The target is the bacterial molybdopterin synthase sulfur carrier subunit.

Target sequence: MQIEIEYFALLREEAGCASETIELQQPTPAAVYACLNERHAFSLPAARLRVAVNDRFTEWNTQLDDGDRVVFIPPVAGG

Starting nanobody, numbered sequentially along its chain: EVQLVESGGGLVQPGGSLRLSCAASGRTDSIPFMGWFRQAPGQEREFVALISLGAGNGDYSDSAKGRFTISRDNAKNTVYLQMNSLKPEDTGVYFCAAFGSAEDLDSYWGQGTQVTVSS

Predicted complex (target, then binder):
């Protein structure tokens, strides 16, 4: 299934893009962030972030559906 | 561009209450998330509370749950943080933040308002 990612602030700077799409099997927000962290080597652990799915704040272990839009909200402005 | 102005900070005794306000101006249509972060001297800025302006739900840090309430006034583009049962550990500069706008996925931050909890 495809998951759409939007990056704010420091995460946008570290990813080098404002948004991207990834494909994962039945992921959670935690699994998505782990995958993206391997690609981008983010400086912030998931514990420092808040997560929203389709604009609704959710748990990190909620089940995602195809086409869901996930945002990660960091506690700092960009670089 | 989005400008954020905080107000409502001050000095309060332990157990007291304060209500912070954040007025957003500029290109404020379609801002998806707003909220509050705080920073004590020598500490990293930490999450306090966020509200989704689209979904309407709130998200709170463990230290804020049960004591603080985030709310919005859509007619005035204003977000509030009601802080009850304040403790000295809540002392710091409280920053309003907005994440996203009609034009971009940037973050916007106010100048901060000082909250001091001391006997």
């Amino acid at each position: 299934m495809q998951i759409e990612i939007e990056y704010f602030a420091l995460l946008r700077e570290e990813a080098g893009c404002a948004s991207e799409t990834i494909e994962l099997q039945q992921p959670t927000p935690a699994a998505v962030y782990a995958c993206l962290n391997e690609r981008h080597a983010f400086s912030l652990p998931a514990a420092r972030l808040r997560v929203a799915v389709n604009d609704r704040f959710t748990e990190w272990n909620t089940q995602l559906d195809d086409g869901d839009r996930v945002v990660f909200i960091p506690p700092v402005a960009g670089g | 561009e989005v400008q954020l102005v905080e107000s409502g900070g001050g000095l309060v005794q332990p157990g007291g209450s304060l209500r912070l306000s954040c007025a957003a101006s500029g290109r404020t249509d379609s801002i998806p998330f707003m909220g509050w972060f705080r920073q004590a001297p020598g500490q990293e800025r930490e999450f306090v509370a966020l509200i989704s302006l689209g979904a309407g739900n709130g998200d709170y840090s463990d230290s804020a749950k049960g004591r603080f309430t985030i709310s919005r006034d859509n007619a005035k583009n204003t977000v509030y943080l009601q802080m009850n049962s304040l403790k000295p550990e809540d002392t710091g500069v409280y920053f309003c933040a907005a994440f996203g706008s009609a034009e971009d996925l940037d973050s916007y931050w106010g100048q901060g308002t000082q909250v001091t909890v001391s006997s």

Every structure and binding effect described here is computed rather than measured.

## Round 1

What happens if the nanobody takes valine in place of Phe33, serine in place of Ala55, glutamine in place of Asn57 and tryptophan in place of Leu105? The predicted effect is strongly negative. No reliable complex emerges, so the cause is uncertain. One suspect is the small valine, since Phe33 in CDR1 covers a largely hydrophobic target patch including Phe8, Ala52, Phe57, Val71 and Ile73.

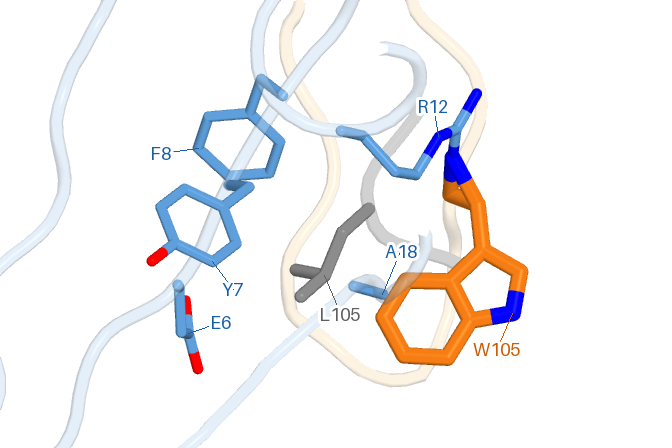
Tryptophan in place of Leu105 near the target's Glu6 and Phe8, with the old side chain gray, the new orange and target residues blue. Dashes in these pictures mark polar contacts in a single prediction; the text goes by what most predictions agree on, which may be fewer bonds.

## Round 2

What about arginine in place of Pro32, arginine in place of Leu105 and methionine in place of Ser107? Predicted affinity increases, and all three enter the running best. Where proline only grazed the target's Asp55, Arg32 forms salt bridges with it and Glu6, despite the target's like-charged Arg69 nearby. In CDR3, Met107 reaches further than serine and nestles against the target's Ala9, Val76 and Ala77, while Arg105 gives up leucine's packing. The credit cannot be divided.

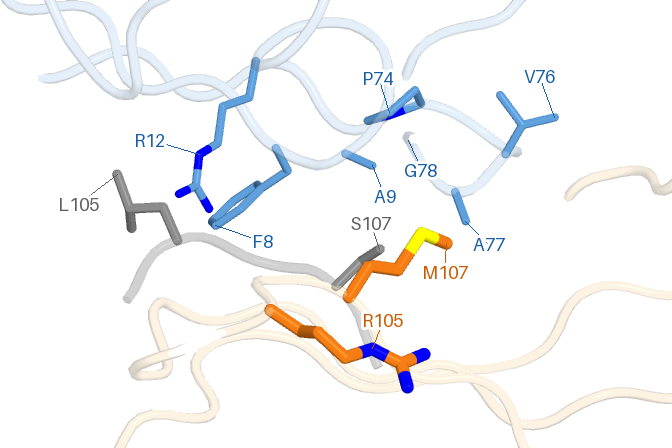
Methionine in place of Ser107 and arginine in place of Leu105, with the target's Phe8, Ala9, Val76 and Ala77.

## Round 3

How does the design fare with threonine in place of Arg32, arginine in place of Ser52, proline in place of Asp59 and phenylalanine in place of Ser101? It comes out far behind in the prediction. Without a dependable model, we can only infer that removing the charges of Arg32 and Asp59, both used in salt bridges, contributes.

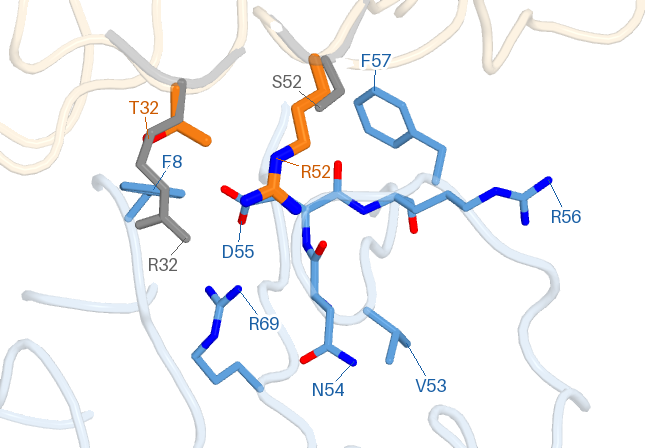
Threonine in place of Arg32 and arginine in place of Ser52, laid onto the earlier pose near the target's Asp55 and Phe57.

## Round 4

What follows from asparagine in place of Arg32, leucine in place of Asp59 and tyrosine in place of Phe99? The calculation strongly disfavors the set. Asn32 has no lasting contact, and Leu59 lies against the target's Arg50 without pairing with its charge. Those lost salt bridges may outweigh the new hydrogen bond from Tyr99 to the backbone of the target's Pro74.

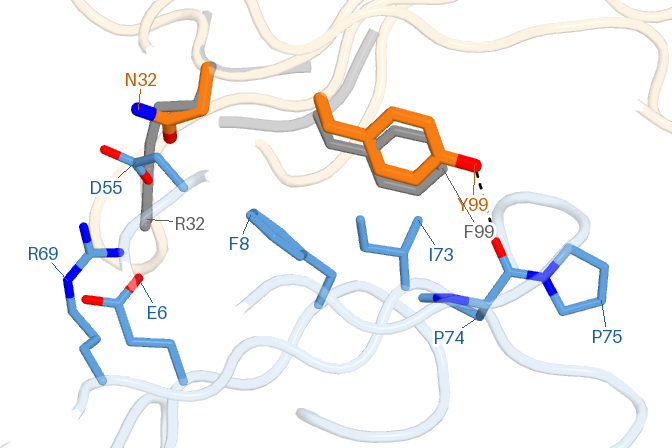
Tyrosine in place of Phe99 and asparagine in place of Arg32, with the target's Glu6, Asp55 and Pro74.

## Round 5

Does valine in place of Gly100 matter? It is predicted to be helpful and joins the running best. Both residues merely brush the target's Phe8, though the binder's Arg32 now leans on that ring. Valine may stiffen CDR3, but the contacts give no clear explanation.

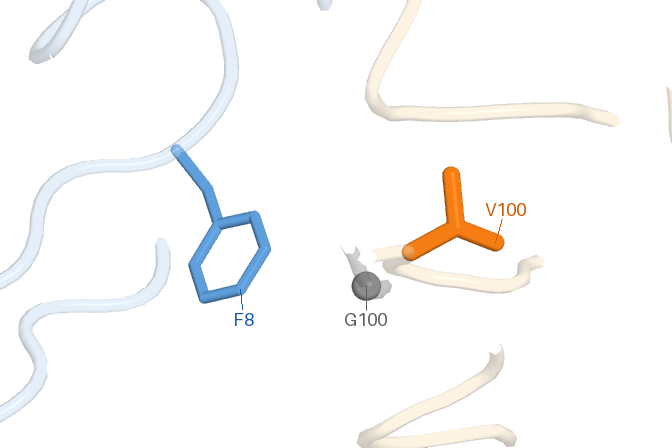
Valine in place of Gly100 beside the target's Phe8.

## Round 6

And isoleucine in place of Leu50, glutamine in place of Ser52 and isoleucine in place of Phe99? Predicted affinity decreases sharply. Ile50 no longer touches the target's Arg50, and Gln52 lacks serine's hydrogen bond to the backbone of the target's Asp55. Ile99 still meets the target's Phe8, but the binder's Arg32 and Phe33 lose it, suggesting a poorer fit overall.

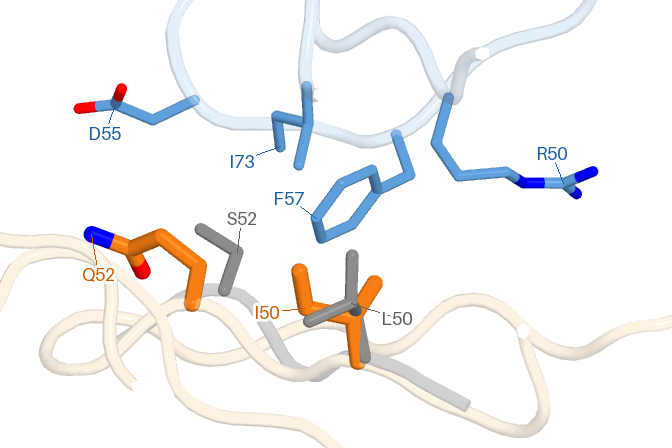
Isoleucine in place of Leu50 and glutamine in place of Ser52, with the target's Arg50, Asp55 and Phe57.

## Round 7

What does glycine in place of Asp59 do? Its predicted effect is negative. This CDR2 aspartate pairs with the target's Arg50 and rests on Phe57, and glycine has no side chain for either job. The binder's Leu50 also loses that arginine, so the aspartate may help hold it in position.

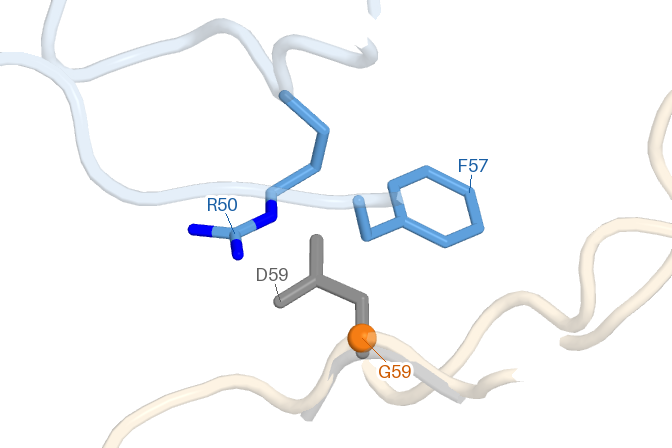
Glycine in place of Asp59, with the target's Arg50 and Phe57.

## Round 8

How does CDR3 respond to alanine in place of Val100, isoleucine in place of Ser101 and asparagine in place of Asp104? Together they are predicted to be harmless, and the running best stands. Positions 100 and 101 still only skim the target's Phe8. Asn104 gains a hydrogen bond to the target's Arg12, but through its backbone, which any residue could supply.

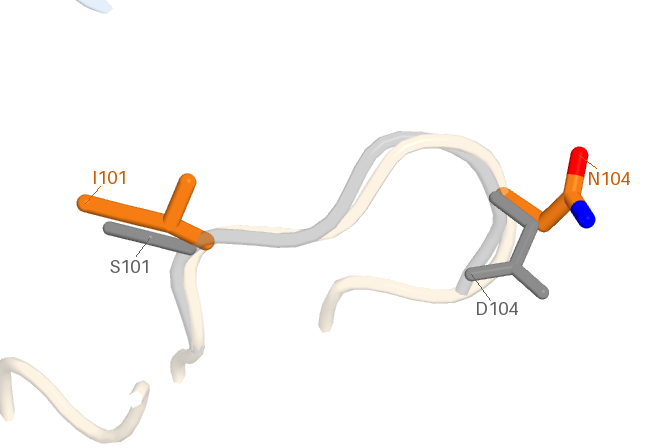
Asparagine in place of Asp104 and isoleucine in place of Ser101, with no target residue close enough to draw.

## Round 9

What would you expect from arginine in place of Phe33? It is predicted to be very harmful. No trustworthy pose is found, probably because a flexible, charged side chain replaces the ring covering the target's hydrophobic patch, where burying a charge is costly.

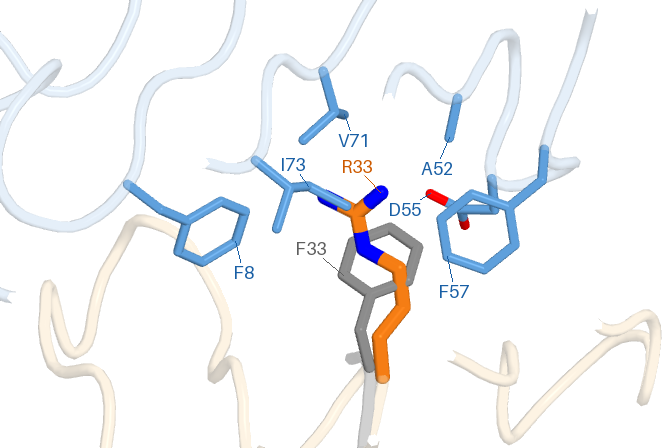
Arginine in place of Phe33, laid onto the earlier pose among the target's Phe8, Phe57, Val71 and Ile73.

## Round 10

What of phenylalanine in place of Ser101, this time alone? The variant comes out behind in the prediction. Serine scarcely reaches the target's Phe8, and the ring finds no stable partner. So small a shift in contacts leaves the decline unexplained.

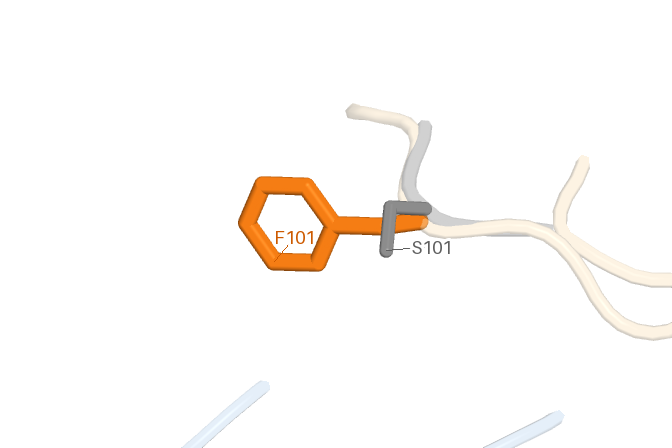
Phenylalanine in place of Ser101, with no target residue near enough to show.

## Round 11

How about tyrosine in place of Phe33? Predicted affinity is essentially unchanged, so phenylalanine stays. Tyrosine covers the same patch and adds a hydrogen bond to the target's Asp55. The ring seems to be what counts, and the hydroxyl may simply trade water for a new partner.

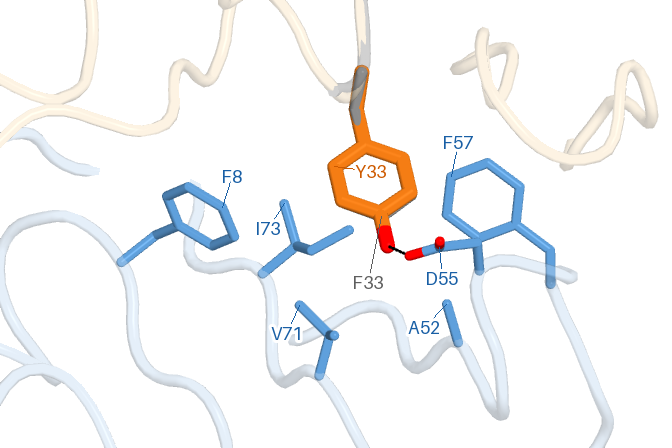
Tyrosine in place of Phe33, with the target's Phe8, Asp55, Phe57 and Ile73.

## Round 12

What happens with lysine in place of Asp106? The calculation disfavors it. This CDR3 aspartate packs against the target's Phe8, hydrogen bonds to the Ala9 backbone and forms a salt bridge with Arg12. Long, positive lysine keeps only a faint touch on Phe8, and a new salt bridge from the binder's Arg105 to the target's Glu6 apparently cannot compensate.

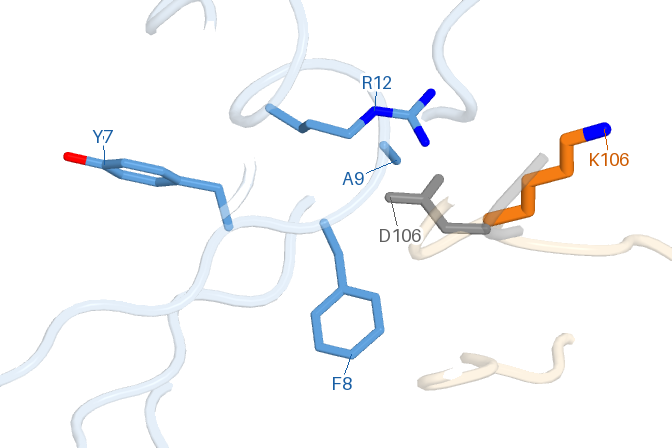
Lysine in place of Asp106, with the target's Phe8, Ala9 and Arg12.

## Round 13

Does aspartate in place of Ala102 make a difference? The predicted effect is neutral, and alanine stays. Both hydrogen bond to the target's Arg12 through their own backbone, so the side chain probably matters little.

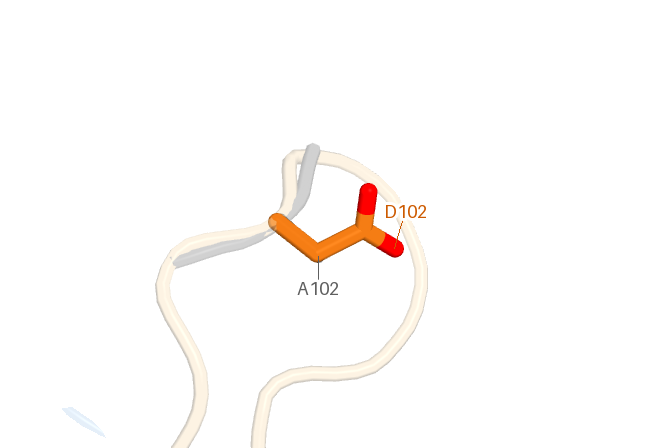
Aspartate in place of Ala102, with no target residue within drawing range.

## Round 14

What comes of asparagine in place of Arg32, leucine in place of Ile51, serine in place of Asp59 and tyrosine in place of Asp106? Predicted affinity decreases steeply. Position 51 remains peripheral, but the other changes remove salt bridges to the target's Glu6, Asp55, Arg50 and Arg12, along with the bond to its Ala9 backbone. The binder's Phe33 also loses part of its patch, so the damage is probably shared.

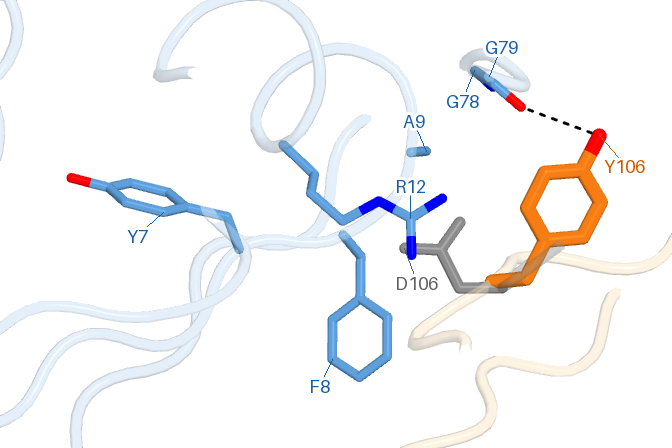
Tyrosine in place of Asp106, with the target's Phe8, Ala9 and Arg12.

## Round 15

Suppose we combine tyrosine in place of Phe33, isoleucine in place of Asn57 and tyrosine in place of Asp106? The combination is strongly disfavored by the calculation. Ile57 loses asparagine's hydrogen bond to the backbone of the target's Phe57. Tyr106 bonds to the target's Arg12 but abandons Phe8 and Ala9. Tyr33 was tolerated alone, which points toward the other two, although here it also slips off the target's Phe8.

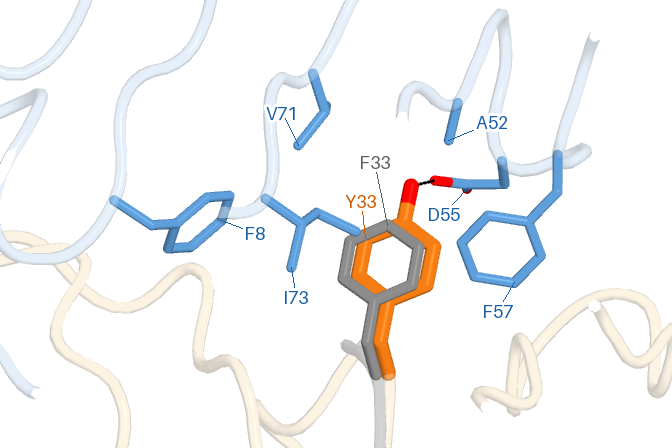
Tyrosine in place of Phe33 among the target's Phe8, Asp55, Phe57 and Val71.

## Round 16

What about threonine in place of Asp106? It is predicted to be harmless, and aspartate stays. Threonine gives up the salt bridge but packs against the target's Arg12, and it keeps both the Phe8 contact and the Ala9 backbone bond. Lysine and tyrosine lost those two, suggesting that a short polar side chain matters more here than negative charge.

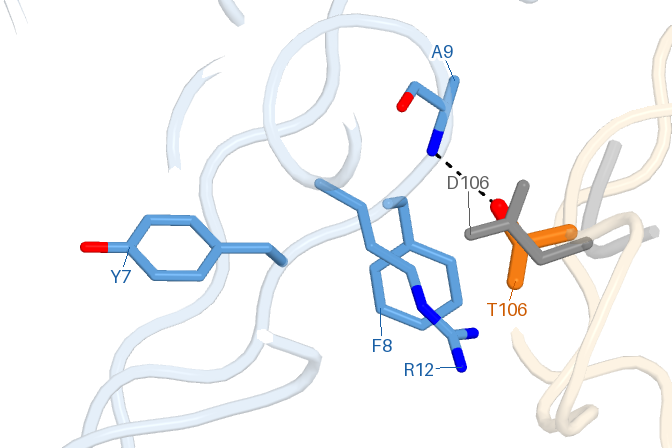
Threonine in place of Asp106, with the target's Phe8, Ala9 and Arg12.

## Round 17

How do arginine in place of Gly54, serine in place of Asn57, threonine in place of Gly58 and tyrosine in place of Phe99 fare together? They come out ahead in the prediction and enter the running best. Arg54 gains packing on the target's Asp55, Ser57 preserves the bond to the target's Phe57 backbone, and Thr58, like glycine, hardly makes contact. Tyr99 retains the target's Phe8 and Ile73 and bonds to the Pro74 backbone, as in round 4, but now the salt bridges survive. No change can be credited alone.

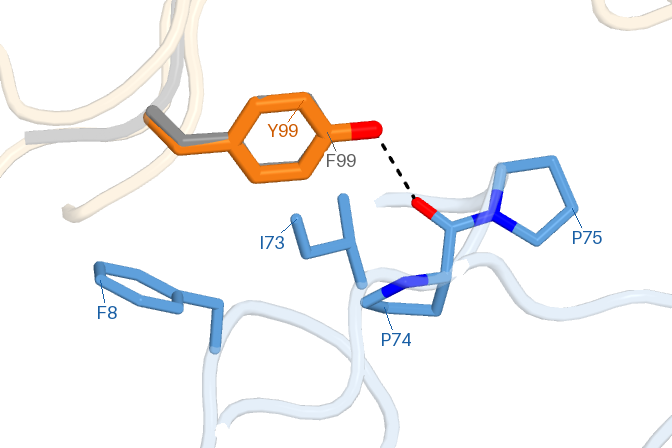
Tyrosine in place of Phe99, with the target's Phe8, Ile73 and Pro74.

## What the target wants

The best design overall carries the changes from rounds 2, 5 and 17, and comes out far ahead of the start in the prediction.

Its sequence: EVQLVESGGGLVQPGGSLRLSCAASGRTDSIRFMGWFRQAPGQEREFVALISLRAGSTDYSDSAKGRFTISRDNAKNTVYLQMNSLKPEDTGVYFCAAYVSAEDRDMYWGQGTQVTVSS

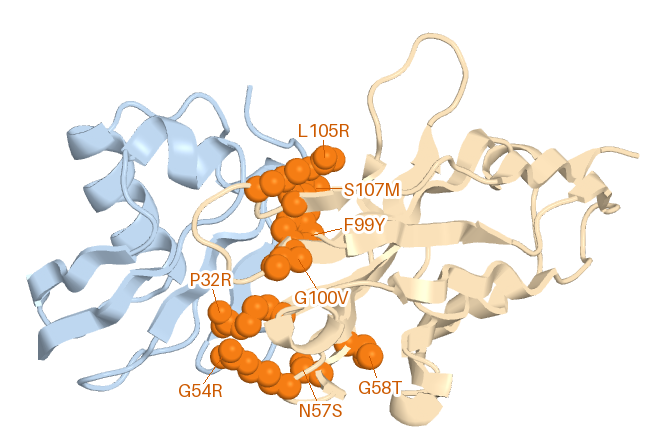
The final complex, target pale blue and binder pale orange, with side chains that differ from the start as orange spheres.

The predictions favor a hydrophobic center on the target's Phe8, Phe57 and Ile73, supplied by aromatic rings at binder positions 33 and 99 and by Leu50. Around it, they favor complementary charges: Arg32 facing the target's Glu6 and Asp55, and Asp59 facing its Arg50. Short polar side chains at binder positions 52, 57 and 106 reach the target's backbone. Met107 and the framework's Phe37, Glu44 and Phe47 extend the modelled interface, though none is tested alone.

The calculation advises against arginine at binder position 33, phenylalanine at 101, lysine at 106 and losing Asp59. An extra hydrogen bond, it suggests, is no guarantee of improvement.